Mutating a nanobody against KhpA

The target is the RNA-binding protein KhpA from Actinomycetota, possibly a single domain of it: MDEGAQDITELVKGIVLALVDEPDQAEVTSVYEGETIIVSIQVTPDDVGKIIGRQGRIIKSIRTLARAASSLGDGEQVEVEVLD

The starting binder is this nanobody, numbered sequentially along its chain: EVQLQASGGGFVQPGGSLRLSCAASGYIDGIPIMGWFRQAPGKEREFVSAITLGKIVRTYYADSVKGRFTISRDNSKNTVYLQMNSLRAEDTATYYCAPLVRRGGRLEPLDYDYWGQGTQVTVSS

All structures and binding outcomes here are computed predictions, not results from an assay.

Do the binder mutations K55Y and I56T weaken the interaction with the target? Yes, they are predicted to weaken it greatly. In the starting design, CDR2 residue K55 hydrogen-bonds to the backbone of target D24 and, through its own backbone, to target E27. I56 lies against target Q42, V43 and T44 and makes a backbone hydrogen bond to Q42. The variant has no reliable pose. Losing a positive charge near acidic residues or shrinking a hydrophobic side chain could each be responsible. The starting design remains the current lead.

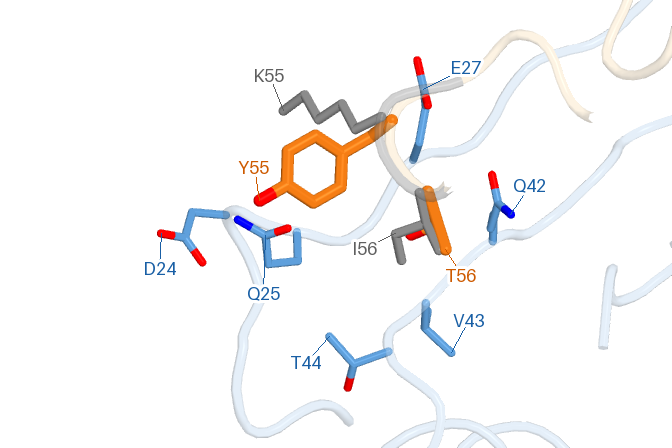
K55Y and I56T laid onto the earlier pose near target D24, E27 and Q42 to T44, with old side chains gray, new ones orange and target residues blue. These views use one predicted model apiece and draw its polar contacts as dashes; a bond that most other predictions lack is treated as absent in the text.

Would I31Y with G54S tighten or loosen the grip on the target? Loosen it considerably, according to the prediction. Binder I31 in CDR1 only grazes target V31, and binder G54 in CDR2 skims target E27 and Q42. Such light contacts do not explain why the variant cannot be placed with confidence. Tyrosine may be too bulky, or the loop may need glycine's flexibility. Both mutations are dropped.

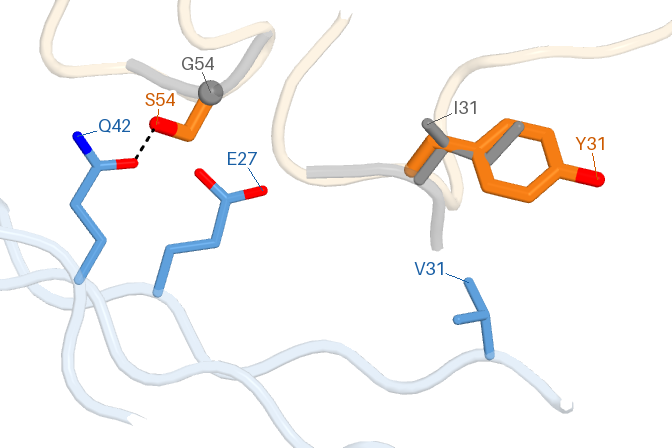
I31Y and G54S with target E27, V31 and Q42.

Is G30H a gain-of-affinity substitution? No, predicted affinity is about the same. In CDR1, glycine and histidine alike just brush the target strand at T29, S30 and V31. The ring seems to fit without finding a useful partner, and the current lead keeps its glycine.

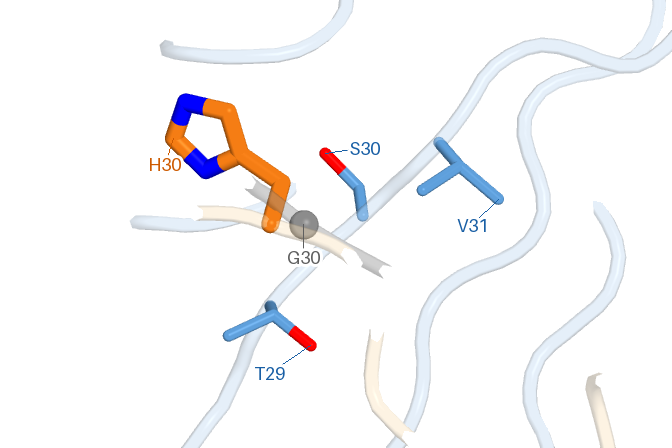
G30H beside target T29, S30 and V31.

Are I56L and V101I likely to be harmful to binding? No, they are likely neutral. Binder L56 retains the backbone hydrogen bond to target Q42 and the packing along Q42 to T44. In CDR3, I101 rests on target I38 as valine did, although binder R103 loses its own contact with I38. These similar hydrophobic side chains appear to do much the same work, and neither is adopted.

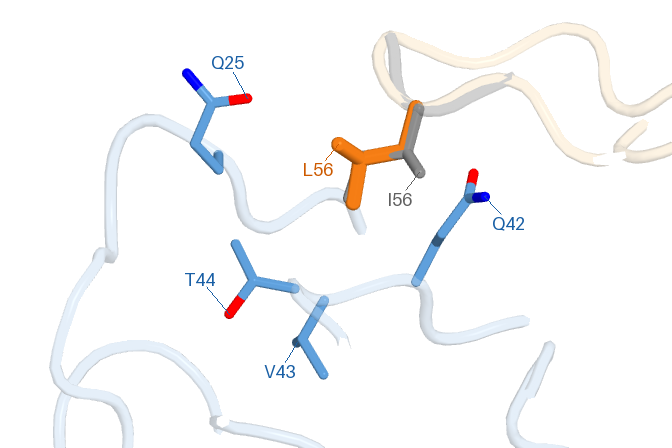
I56L with target Q25, Q42, V43 and T44.

Does G30I weaken the interaction? Yes, the modelled interaction is weaker. Isoleucine presses against target V31, where glycine made only glancing contact, and binder G104 gains a backbone hydrogen bond to target E81. The added contacts do not account for the decline. Since histidine is tolerated here, isoleucine's branching close to the backbone may be what strains the loop. G30I is set aside.

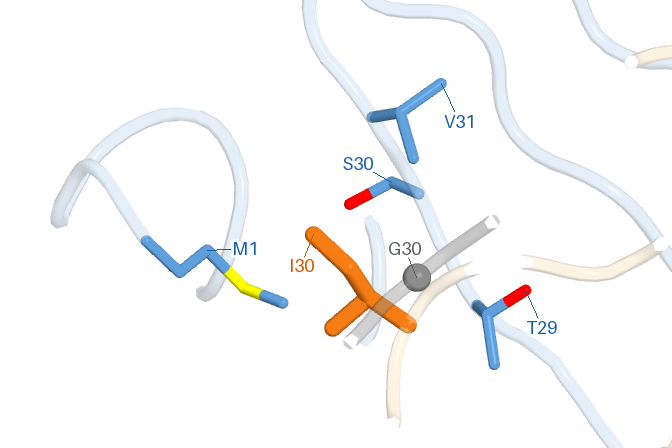
G30I with target M1, T29, S30 and V31.

Would T52Y with K55R tighten or loosen the grip? The prediction is a much looser grip. In CDR2, binder T52 sits at the fringe of target Q42, while K55 bonds to target D24 and E27. No dependable pose emerges for the variant. Arginine preserves the charge, so the trouble may lie in its broader tip or in crowding by the tyrosine ring. The current lead stands.

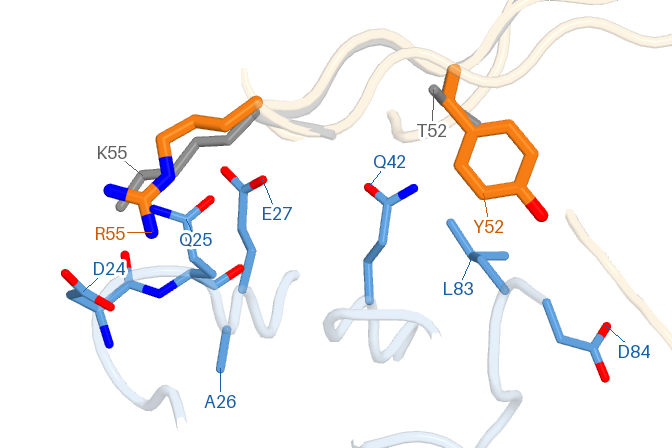
T52Y and K55R laid onto the earlier pose near target D24, E27, Q42 and L83.

Are P32N and T52V gain-of-affinity substitutions? No, they sharply reduce predicted affinity. Binder P32 in CDR1 normally rests on target S40, and T52 lightly meets target Q42, but the variant's placement is uncertain. Asparagine gives up proline's rigid ring, and valine replaces threonine's hydroxyl with a methyl group. This trial cannot separate the two effects, and neither mutation is kept.

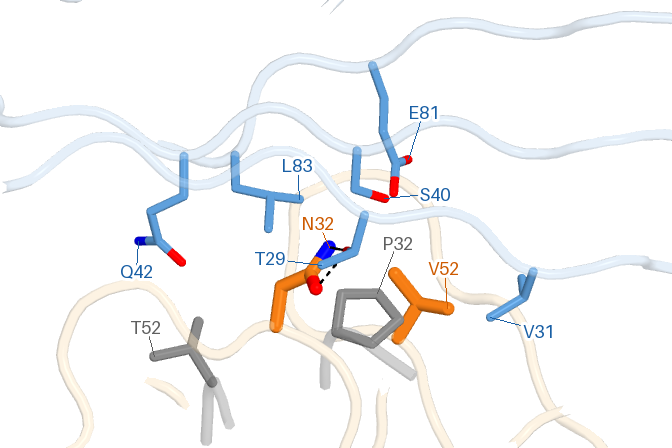
P32N and T52V with target T29, S40, Q42 and L83.

Is P32T alone likely to be harmful to binding? Yes, likely very harmful. With threonine in place of the proline that meets target S40, the binder again has no trustworthy pose. Proline probably both supplies a compact packing surface and holds CDR1 in shape, which would also fit the result of the trial containing P32N. P32 stays.

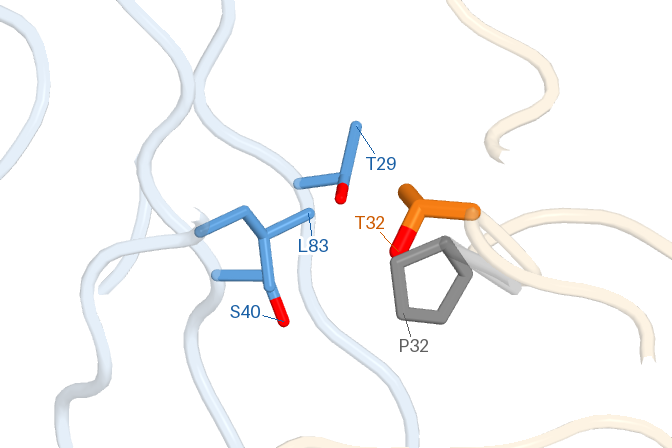
P32T laid onto the earlier pose near target T29, S40 and L83.

Do R58K and R103Y weaken the interaction? Yes, the computed interaction is far weaker. Binder R58 in CDR2 lies against target D84 and hydrogen-bonds to its backbone. Binder R103 in CDR3 forms salt bridges with target E33 and E79 while leaning on I38. The variant finds no convincing pose. Tyrosine cannot make those salt bridges, and lysine has fewer hydrogen-bond donors than arginine, so either could contribute. Both arginines are retained.

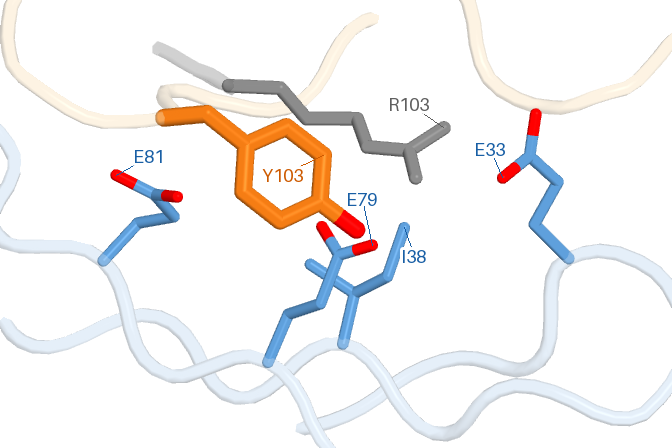
R103Y laid onto the earlier pose near target E33, I38, E79 and E81.

Would I33L tighten or loosen the grip? It is predicted to tighten it. This CDR1 position packs against target L83 before and after the mutation, and binder G104 gains a backbone hydrogen bond to target E81. That bond also appeared with G30I, which fared worse, so it is unlikely to be the whole explanation. Leucine's shape may simply suit L83 better and let the neighboring loops settle. The I33L variant becomes the current lead.

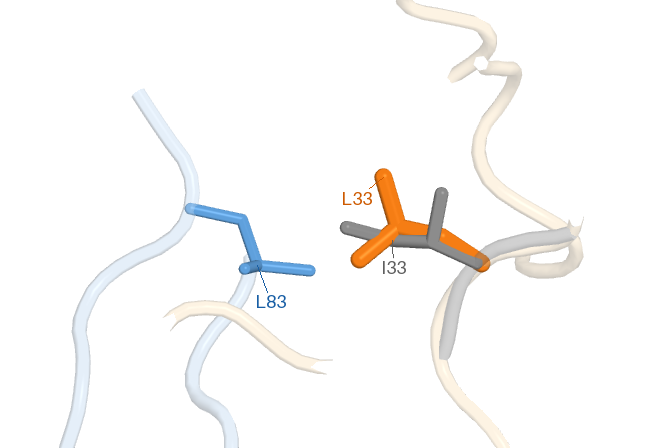
I33L against target L83.

Are I56T and R58N gain-of-affinity substitutions? No, predicted affinity falls steeply. In the current lead, binder I56 covers target V43 and T44, and R58 holds target D84. The variant cannot be positioned reliably. Threonine offers less hydrophobic surface, and asparagine lacks arginine's reach and charge. Both trials containing I56T fare badly, but each includes another mutation, so its share is unknown. The pair is discarded.

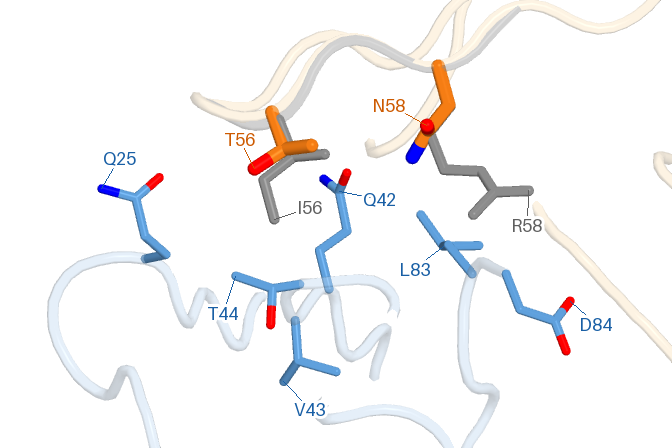
I56T and R58N laid onto the earlier pose near target V43, T44 and D84.

Are T52L and R58S likely to be harmful to binding? Yes, severe harm is predicted. Binder L52 keeps threonine's packing on target Q42 and also reaches L83. Binder S58, however, has no lasting contact with the target, giving up arginine's hydrogen bond and packing at target D84. That loss is a plausible cause, though position 52 changes too. The current lead is unchanged.

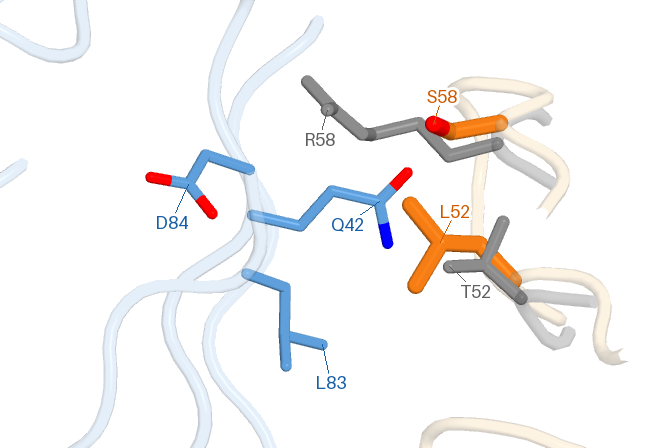
T52L and R58S with target Q42, L83 and D84.

Do R102Q and L110E weaken the interaction? Yes, a large weakening is predicted. In CDR3, binder R102 lies on target L83 and forms a salt bridge with D84, while binder L110 rests on target V31 and E33. The variant has no well-defined pose. Glutamine removes the salt bridge's positive partner, and glutamate would put a negative charge beside target E33, so both changes look ill suited to this acidic surface. Neither goes forward.

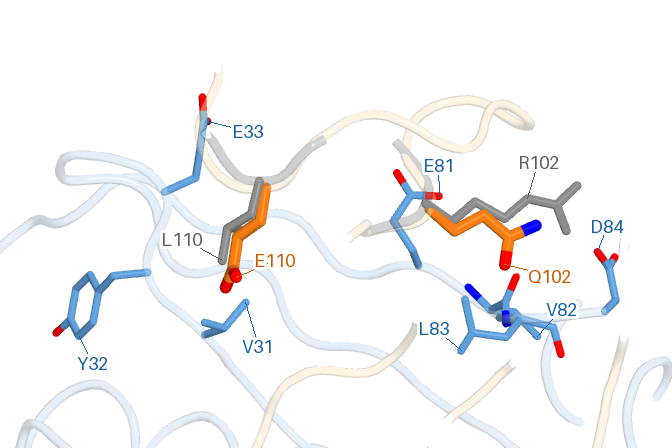
R102Q and L110E laid onto the earlier pose near target V31, E33, L83 and D84.

Would R102K with D111E tighten or loosen the grip? Tighten it, by the prediction. Binder K102 preserves the salt bridge to target D84 and the packing on L83, and adds packing on E81 and a hydrogen bond to the backbone of V82. Binder E111 in CDR3 just reaches target E33, whereas aspartate had no consistent contact. Binder G30 also gains a backbone hydrogen bond to target T29. The slimmer lysine may fit more closely along the target chain, but neither mutation is tested alone. Both join I33L in the current lead.

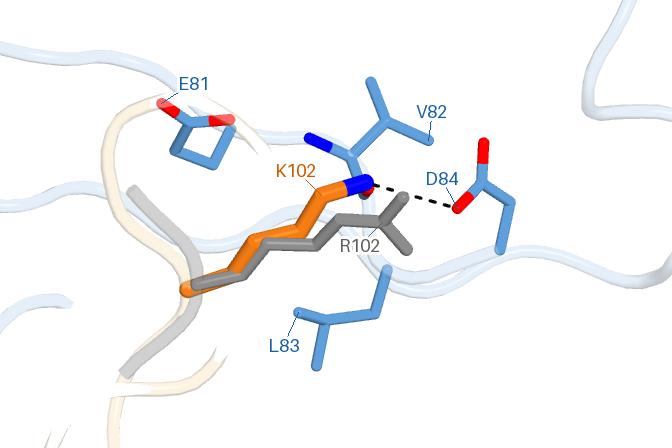
R102K with target E81, V82, L83 and D84.

Are I56L and R103K gain-of-affinity substitutions? No, computed affinity is essentially unchanged. Binder L56 stays on target V43 and T44 and trades contact with Q25 for packing and a backbone hydrogen bond at Q42. Binder K103 pairs with target E33, where arginine paired with E79 and touched I38. Elsewhere, binder E111 settles against target E33, while binder G30 loses its bond to target T29 and binder K55 its packing on target E27. Gains and losses seem to balance, and the current lead stays.

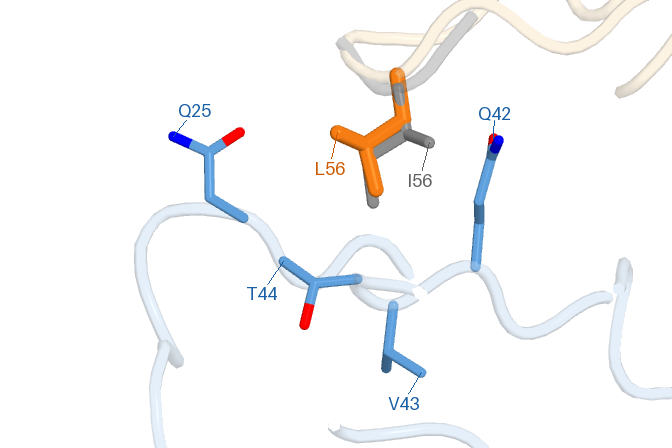
I56L with target Q25, Q42, V43 and T44.

Are K102N and G104A likely to be harmful to binding? Yes, they are likely to do great harm. Binder N102 still packs on target E81 and L83 and bonds to the V82 backbone, but the salt bridge to D84 is gone. Binder A104 keeps glycine's backbone hydrogen bond to target E81. The missing charge is the apparent cause, and the pair is rejected.

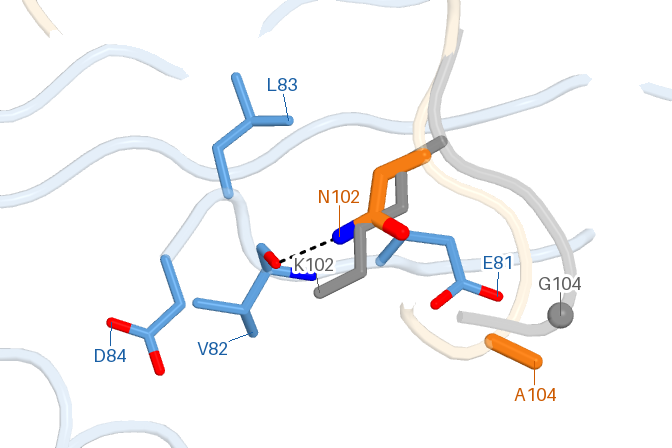
K102N and G104A with target E81, V82, L83 and D84.

Does G104A by itself weaken the interaction? No, the predicted interaction is essentially unaffected. The hydrogen bond to target E81 uses the binder's backbone and survives the added methyl group. This points to K102N as the main source of the previous trial's loss. G104A offers no clear gain and is not kept.

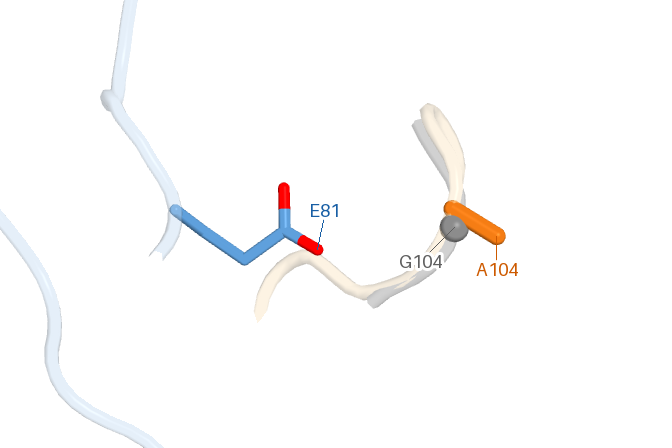
G104A beside target E81.

The best design overall carries I33L, R102K and D111E. It is predicted to bind far better than the starting design, with moderate confidence in the modelled interface.

Its sequence is: EVQLQASGGGFVQPGGSLRLSCAASGYIDGIPLMGWFRQAPGKEREFVSAITLGKIVRTYYADSVKGRFTISRDNSKNTVYLQMNSLRAEDTATYYCAPLVKRGGRLEPLEYDYWGQGTQVTVSS

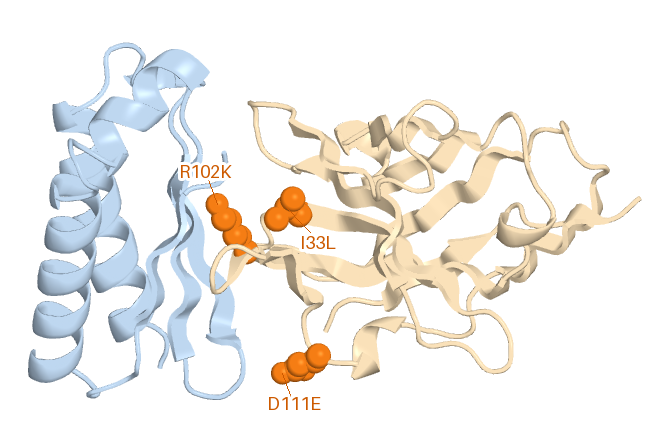
The final complex, with the target pale blue, the binder pale orange and the side chains that differ from the start as orange spheres.

What does this target want from a binder? The predictions favor positive side chains facing its acidic residues. The clearest case is binder position 102, where lysine pairs with target D84 and follows E81 to L83. Binder 103 accepts arginine or lysine near target E79 and E33. Binder K55, at target D24 and E27, and R58, at target V43, L83 and D84 in the final model, also look worth keeping, although they were changed only alongside other residues.

Among these charges, the predictions favor well-fitted nonpolar side chains on the binder: proline at 32 on target S40, leucine at 33 on target L83, isoleucine or leucine at 56 on target V43 and T44, and valine or isoleucine at 101 on target I38. The best design also retains L110 on target V31 and E33. Binder G30 and G104 bond through their backbones and tolerate histidine and alanine, respectively.

The predictions argue against replacing binder P32, removing the charge at 102 or placing isoleucine at 30. Paired mutations also suggest caution with short polar residues at 56 and 58, an acid at 110, and changes at 31, 52 or 54, even though those last positions have little contact with the target.